The nanobody covered a largely hydrophobic patch of helices and connecting loops, edged with charged side chains, on opine dehydrogenase from Synergistales. All structures and effects on binding described here came from prediction, and none was measured in the laboratory.

Target sequence: MIVHCAAVLLNIGRIESTQGDFRFYCDGVTPTVGKLQELMDSERVAVGKAYGMNLERATEWVKKTYPVQGNSMHELLSKNPIYAGHGADAPKQVRHRYITEDVPNLLVPVVSFARAAGVETPIIDSVITLLSSLTDEDYLETGRNFSCLGLQGLGAQEVLNFVNCGERR

Starting nanobody: EVQLVESGGGLVQAGGSLRLFCAASGFTVSDYLMAWLRQAPGKRREWVALIFVNGHTKYADSVKDRFTISRDNAKNTVSLQMNSLKPEDTAIYFCARLIPGEEALWGQGTQVTVSS

The two are predicted to dock like this:
């Protein structure tokens, strides 16, 4: 799931001031943090749809995976008793795998697919930019972009022709 | 558990043909963007052919008009027909499932060796 880094981003001050002494989901995924997660997830789903894929929303994945109810990432994550335990503590520092692995390995590929399909992902773009700047990394260059995935040369116009005419056989 | 298994690789003379197969389990190949990629010794992995959910296909310029990607939904397989093979086609060939925002699923690969 691509949504962990949103919770880190919007809790950076708390992570640093408390050294992660709070519950990442129960305390950290407030209604507004959950909204950022949902906006990112909607962009991911829209990218998948441009390729003809009906990707599962993060909210649906959580409901299938855990015995929880709710209509938002906030409700589903903050009320989940599995996340209330010791293993659900927040990252102790900003340079945590929810950024250093999830941004380059999960978010960057979404942007590569989006650009090739002519789909805008302004929320995901902004998250990558902020976290790249705050950690002094260039995740768009070092992450699993099309060059790293072996998809170099797949051009946006070629994918756009598929999307515009792709429902034909 | 989701899995991809490639087969059909081997040694072939230049100008010959091979057909590679990719068997998928744990998911339906027609629901996803599926690809064949290859990696030659000392080189980066590169895409060879794509098949989109709607059945459209795309090919790298180096293999266009020689290779054909297809899928068999009844057998849940993706195939790569390779004709007019050249020594530069020598590589390990990988089948992949590509999903935005998820780790790519790869097979173990099958070796194709084209002798001059």

Residues are numbered sequentially along each chain, not by an antibody scheme. Each variant was made from the template, the best design up to that point.

Carrying Lys58Leu in CDR2 and Leu98Ile in CDR3, the binder was predicted to improve on the starting design. Position 58 gave up a salt bridge to target Glu158 and contact with Leu154, but reached Val159 and Phe162. Ile98 kept leucine's partners, Phe113 and Leu151, and binder Glu102 gained a salt bridge to Arg44. Neither mutation could be credited alone, and both entered the template.

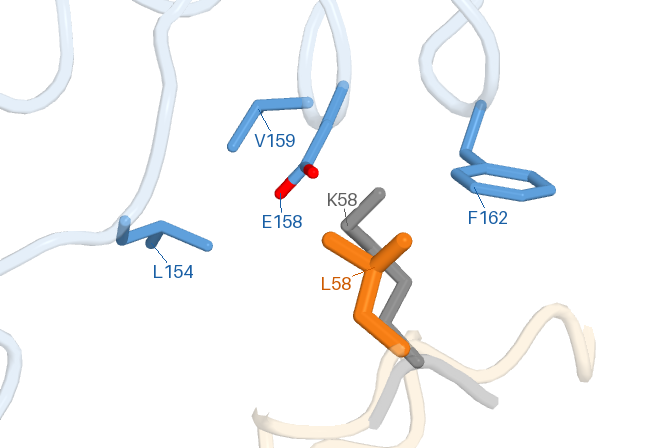
Lys58Leu beside target Leu154, Glu158, Val159 and Phe162, with the old side chain gray, the new one orange and target residues blue. The close-ups each come from a single predicted structure, whose polar contacts are dashed; some don't hold up in repeat predictions, and the text doesn't count them.

The Tyr32His and Asn54His variant bound more weakly than the template in the model. In CDR1, Tyr32 had rested against target Met53, which histidine only grazed. In CDR2, His54 lost asparagine's hydrogen bond to the backbone of target Phe162. Either loss may have mattered.

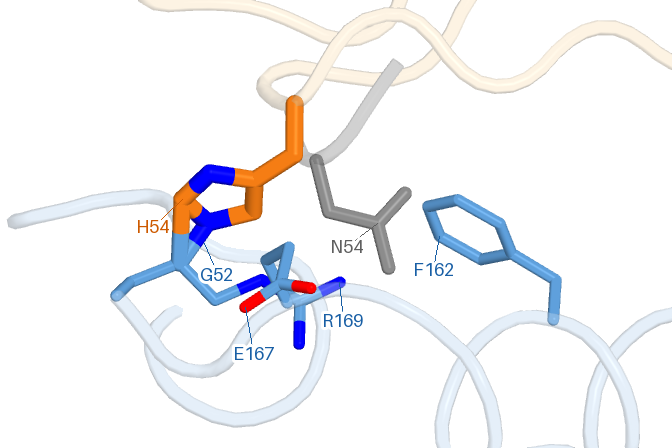
Asn54His with target Gly52, Phe162, Glu167 and Arg169.

Given Val53Tyr in CDR2 and Glu103Asp in CDR3, predicted binding dropped sharply. Tyr53 kept valine's contact with target Gly52, adding Tyr51 and a hydrogen bond to the Gly166 backbone. Asp103 formed a salt bridge with target Arg144, where Glu103 had only brushed Leu106. These apparent gains did not explain the result.

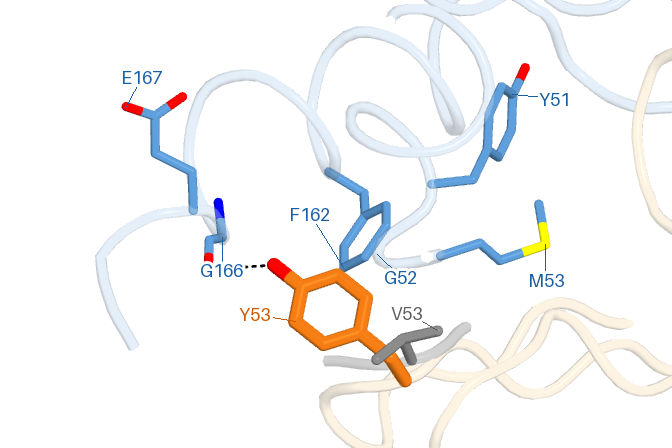
Val53Tyr with target Tyr51, Gly52, Met53, Phe162, Gly166 and Glu167.

Leu50Phe in CDR2 and Pro100Phe in CDR3 severely compromised predicted affinity. Phe50 lost leucine's hold on target Leu154. Phe100 kept proline's partners, Val47, Met53 and Phe113, and reached further residues, but the binder shifted and its framework lost backbone hydrogen bonds to target Gly150 and Gln152. The added bulk may have levered it out of place.

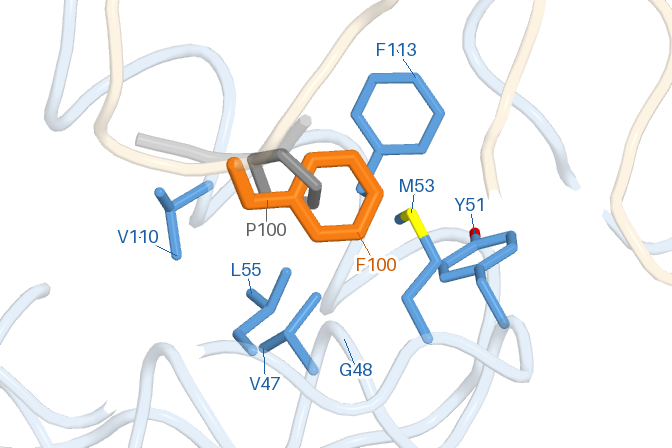
Pro100Phe among target Val47, Gly48, Tyr51, Met53, Leu55, Val110 and Phe113.

With Gly101Ile in CDR3, the binder was predicted to be greatly impaired. Glycine had sat lightly against target Ile2, Arg44, Leu106 and Val110, whereas the variant could not be placed reliably. A branched side chain probably did not fit there.

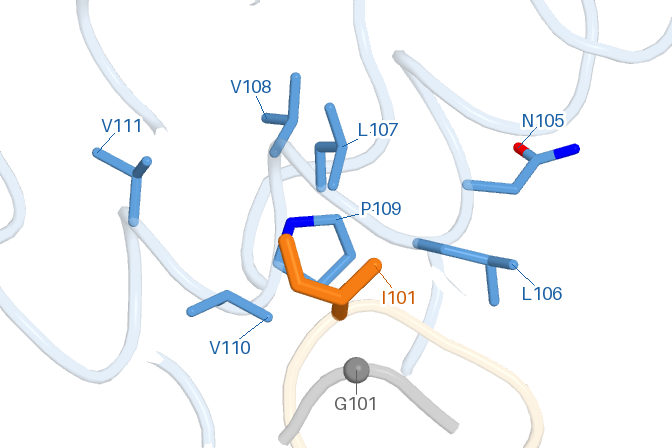
Gly101Ile, laid onto the template's pose, with target residues Asn105 through Val111.

Against the template, the Tyr32Leu and Glu102Asp variant was computed to bind more weakly. Leu32 still lay against target Met53, but the shorter Asp102 in CDR3 lost the salt bridge to Arg44. Binder Arg45 also lost its backbone hydrogen bond to Gln152. Reduced reach at 102 was a plausible cause, though not an isolated one.

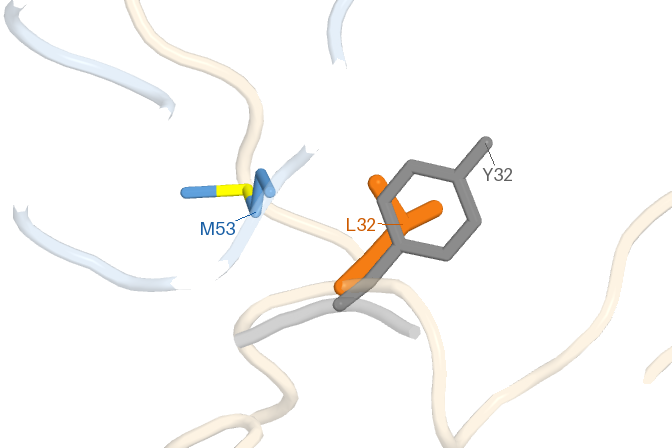
Tyr32Leu beside target Met53.

Predicted binding rose with Ile98Phe. The ring kept target Phe113 and Leu151 and extended to Leu149, suggesting that it filled this hydrophobic site more fully. Binder Glu103 gained a salt bridge to Arg144, while Tyr32 and Leu33 lost touch with Met53 and the Arg45 hydrogen bond disappeared. Phe98 joined the template.

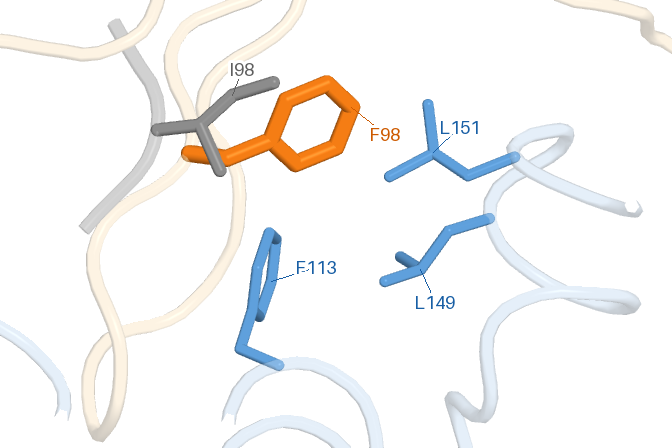
Ile98Phe with target Phe113, Leu149 and Leu151.

The Pro100Asn mutation cut predicted affinity steeply. Proline had nestled among target Val47, Met53, Leu55 and Phe113, and with asparagine the model found no dependable arrangement. A polar amide likely suited these nonpolar neighbours poorly, and the loop may also have needed proline's rigidity.

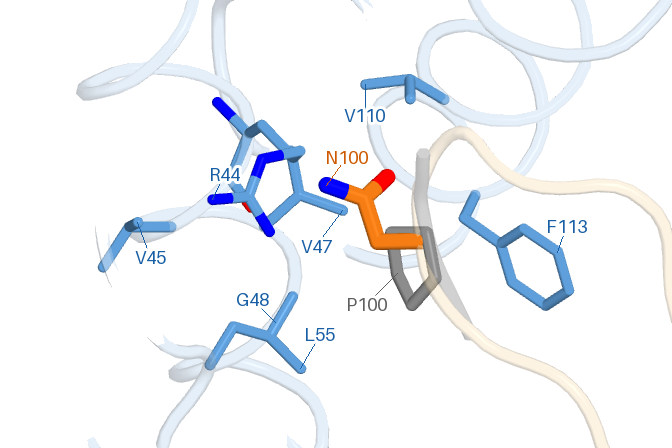
Pro100Asn, laid onto the template's pose, with target Arg44, Val45, Val47, Gly48, Leu55, Val110 and Phe113.

Carrying His56Asn and Leu58Lys in CDR2, the binder showed improved binding in the model. Asn56 kept histidine's contact with target Phe162 and added a hydrogen bond to its backbone. The restored Lys58 lay along Leu154 and Phe162, where leucine had met Glu158 and Phe162, and did not recover its original salt bridge. Binder Tyr32, Leu33 and Arg45 regained contacts with Met53, Tyr51 and Gln152, respectively. The new bond at 56 may have helped, but the mutations were not separated, and both were kept.

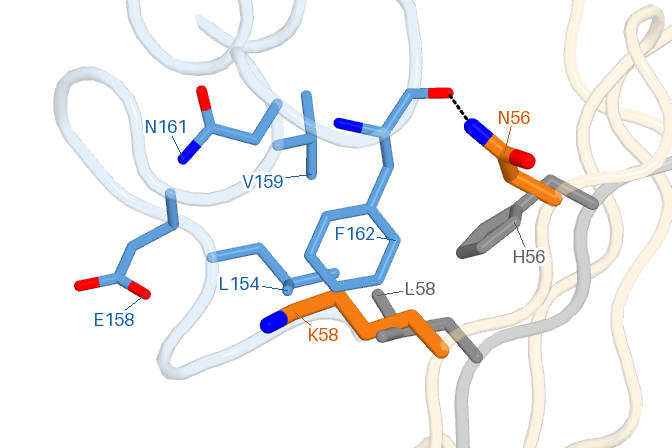
Leu58Lys and His56Asn with target Leu154, Glu158, Val159, Asn161 and Phe162.

The Phe98Lys variant was predicted to bind far more weakly than the template. Contacts with target Phe113, Leu149 and Leu151 vanished, and the binder adopted another pose in which lysine merely skimmed Tyr51. Burying a charge in that hydrophobic site was presumably too costly.

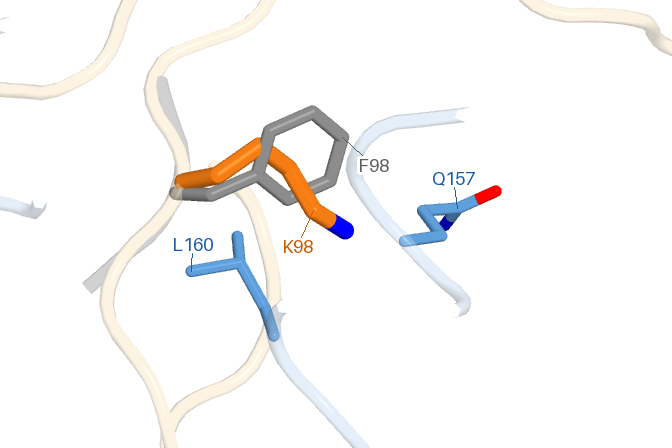
Phe98Lys, with the old binder laid onto the new pose, near target Gln157 and Leu160.

Given Lys58Asn, modelled binding fell. Asparagine still touched target Phe162 but no longer Leu154, and binder Phe52 lost Val159. Since both lysine and leucine had served at 58, the position probably benefited more from a nonpolar stretch of side chain than from charge.

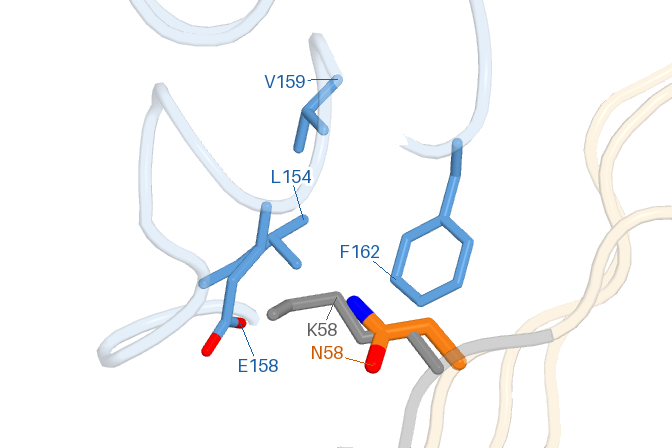
Lys58Asn with target Leu154, Glu158, Val159 and Phe162.

Phe52Asn in CDR2 heavily compromised computed affinity. The ring had bridged target Tyr51, Val159, Phe162 and Val163, and asparagine retained only the two aromatics. Despite a few new contacts nearby, binder Asn54 and Arg45 lost their hydrogen bonds and Pro100 lost Phe113. The ring appeared to help seat the whole interface.

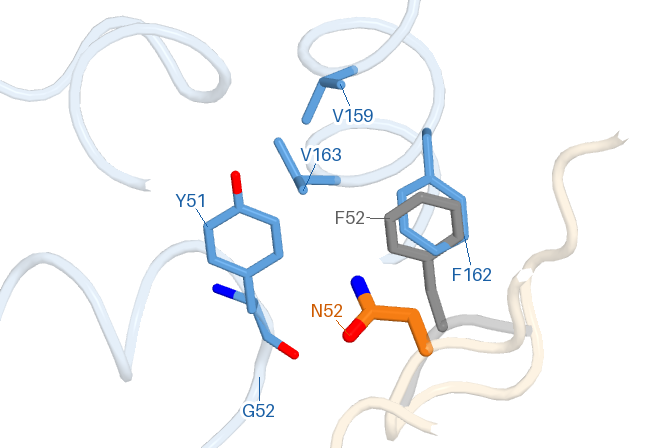
Phe52Asn with target Tyr51, Gly52, Val159, Phe162 and Val163.

With Asp31Tyr in CDR1, the binder was essentially unchanged in predicted binding. Both side chains made only glancing contact with target Met53, consistent with a peripheral position. Binder Leu33 lost Tyr51 and Arg45 lost its bond to Gln152, at no evident cost. The template kept Asp31.

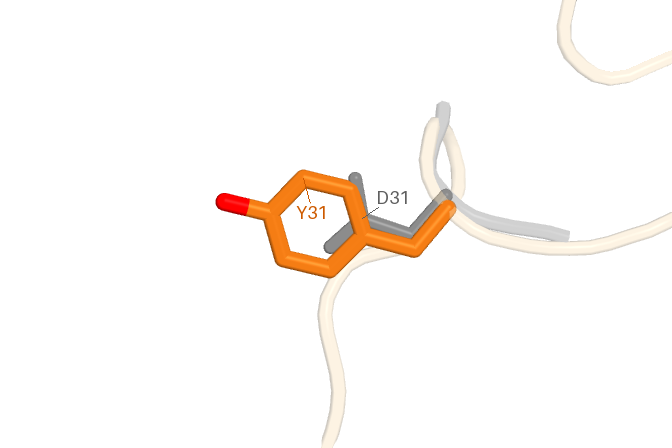
Asp31Tyr, with no target residue close enough to be drawn.

Next to the template, the Gly101Ala variant was expected to bind much more weakly. Glycine had lain just within reach of target Arg44, Leu106 and Val110, and adding one methyl group left the binder's placement uncertain. Either space was very tight or the loop needed a backbone shape that glycine adopts most easily.

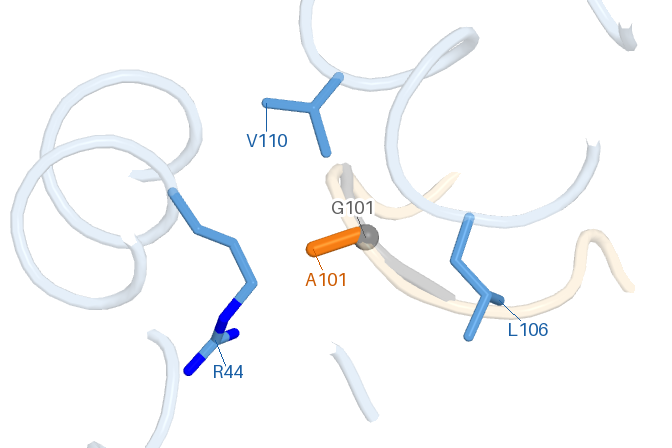
Gly101Ala, laid onto the template's pose, with target Arg44, Leu106 and Val110.

Given Pro100Phe and Gly101Arg together, predicted binding plunged. The model could not settle on a complex to replace the one in which proline met target Val47, Met53 and Phe113 and glycine lay near Arg44. Both mutations added bulk to the loop, and their separate costs remained unknown.

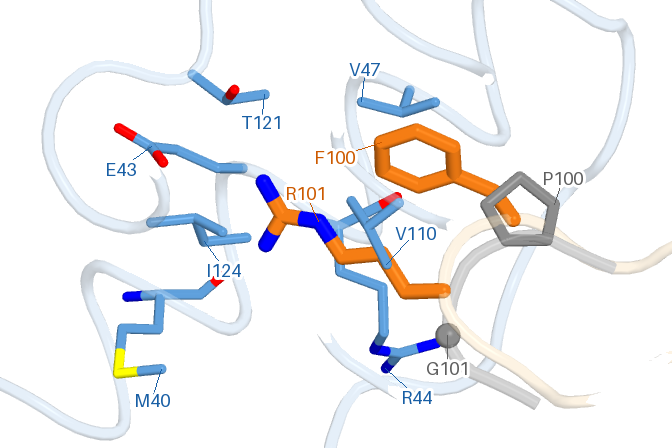
Pro100Phe and Gly101Arg, laid onto the template's pose, with target Met40, Glu43, Arg44, Val47, Val110, Thr121 and Ile124.

The Gly101Lys mutation greatly reduced predicted affinity. The binder took a different pose, with lysine faintly touching target Val163 instead of glycine's neighbours Arg44, Leu106 and Val110. As with alanine and isoleucine, having a side chain at all seemed to be the problem.

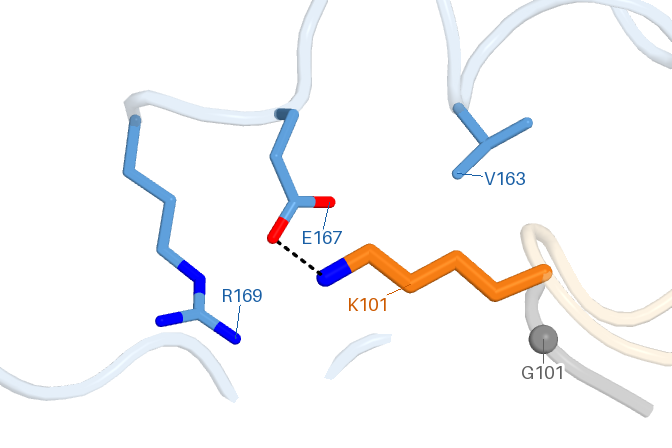
Gly101Lys, with the old binder laid onto the new pose, near target Val163, Glu167 and Arg169.

The best design overall was the template carrying His56Asn and Leu98Phe, with position 58 back at lysine. Its interface was modelled with confidence, and it was predicted to bind far better than the start.

Final nanobody: EVQLVESGGGLVQAGGSLRLFCAASGFTVSDYLMAWLRQAPGKRREWVALIFVNGNTKYADSVKDRFTISRDNAKNTVSLQMNSLKPEDTAIYFCARFIPGEEALWGQGTQVTVSS

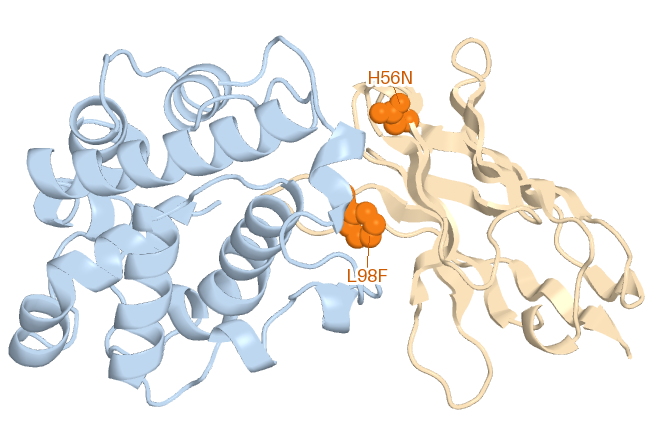
The final complex, with the target pale blue, the binder pale orange and side chains that differ from the start as orange spheres.

The predictions favored a hydrophobic core of three binder residues: Phe52 against target Tyr51, Val159, Phe162 and Val163; Phe98 against Phe113, Leu149 and Leu151; and Pro100 against Val47, Met53 and Phe113, followed by glycine at 101. Around this core, the preferred design had Asn54 and Asn56 hydrogen bonded to the backbone of target Phe162, and the long side chain of Lys58 across Leu154 and Phe162. Framework Arg45 and Trp47 bonded to the target's Gly150 to Gln152 loop, and Glu103 paired with Arg144, while position 31 tolerated tyrosine.

The predictions argued against polar or charged replacements at 52, 98 and 100, asparagine at 58, and every side chain tried at 101. Larger aromatics at 50, 53 and 100 also fared badly, though only in paired mutations, even where they added contacts.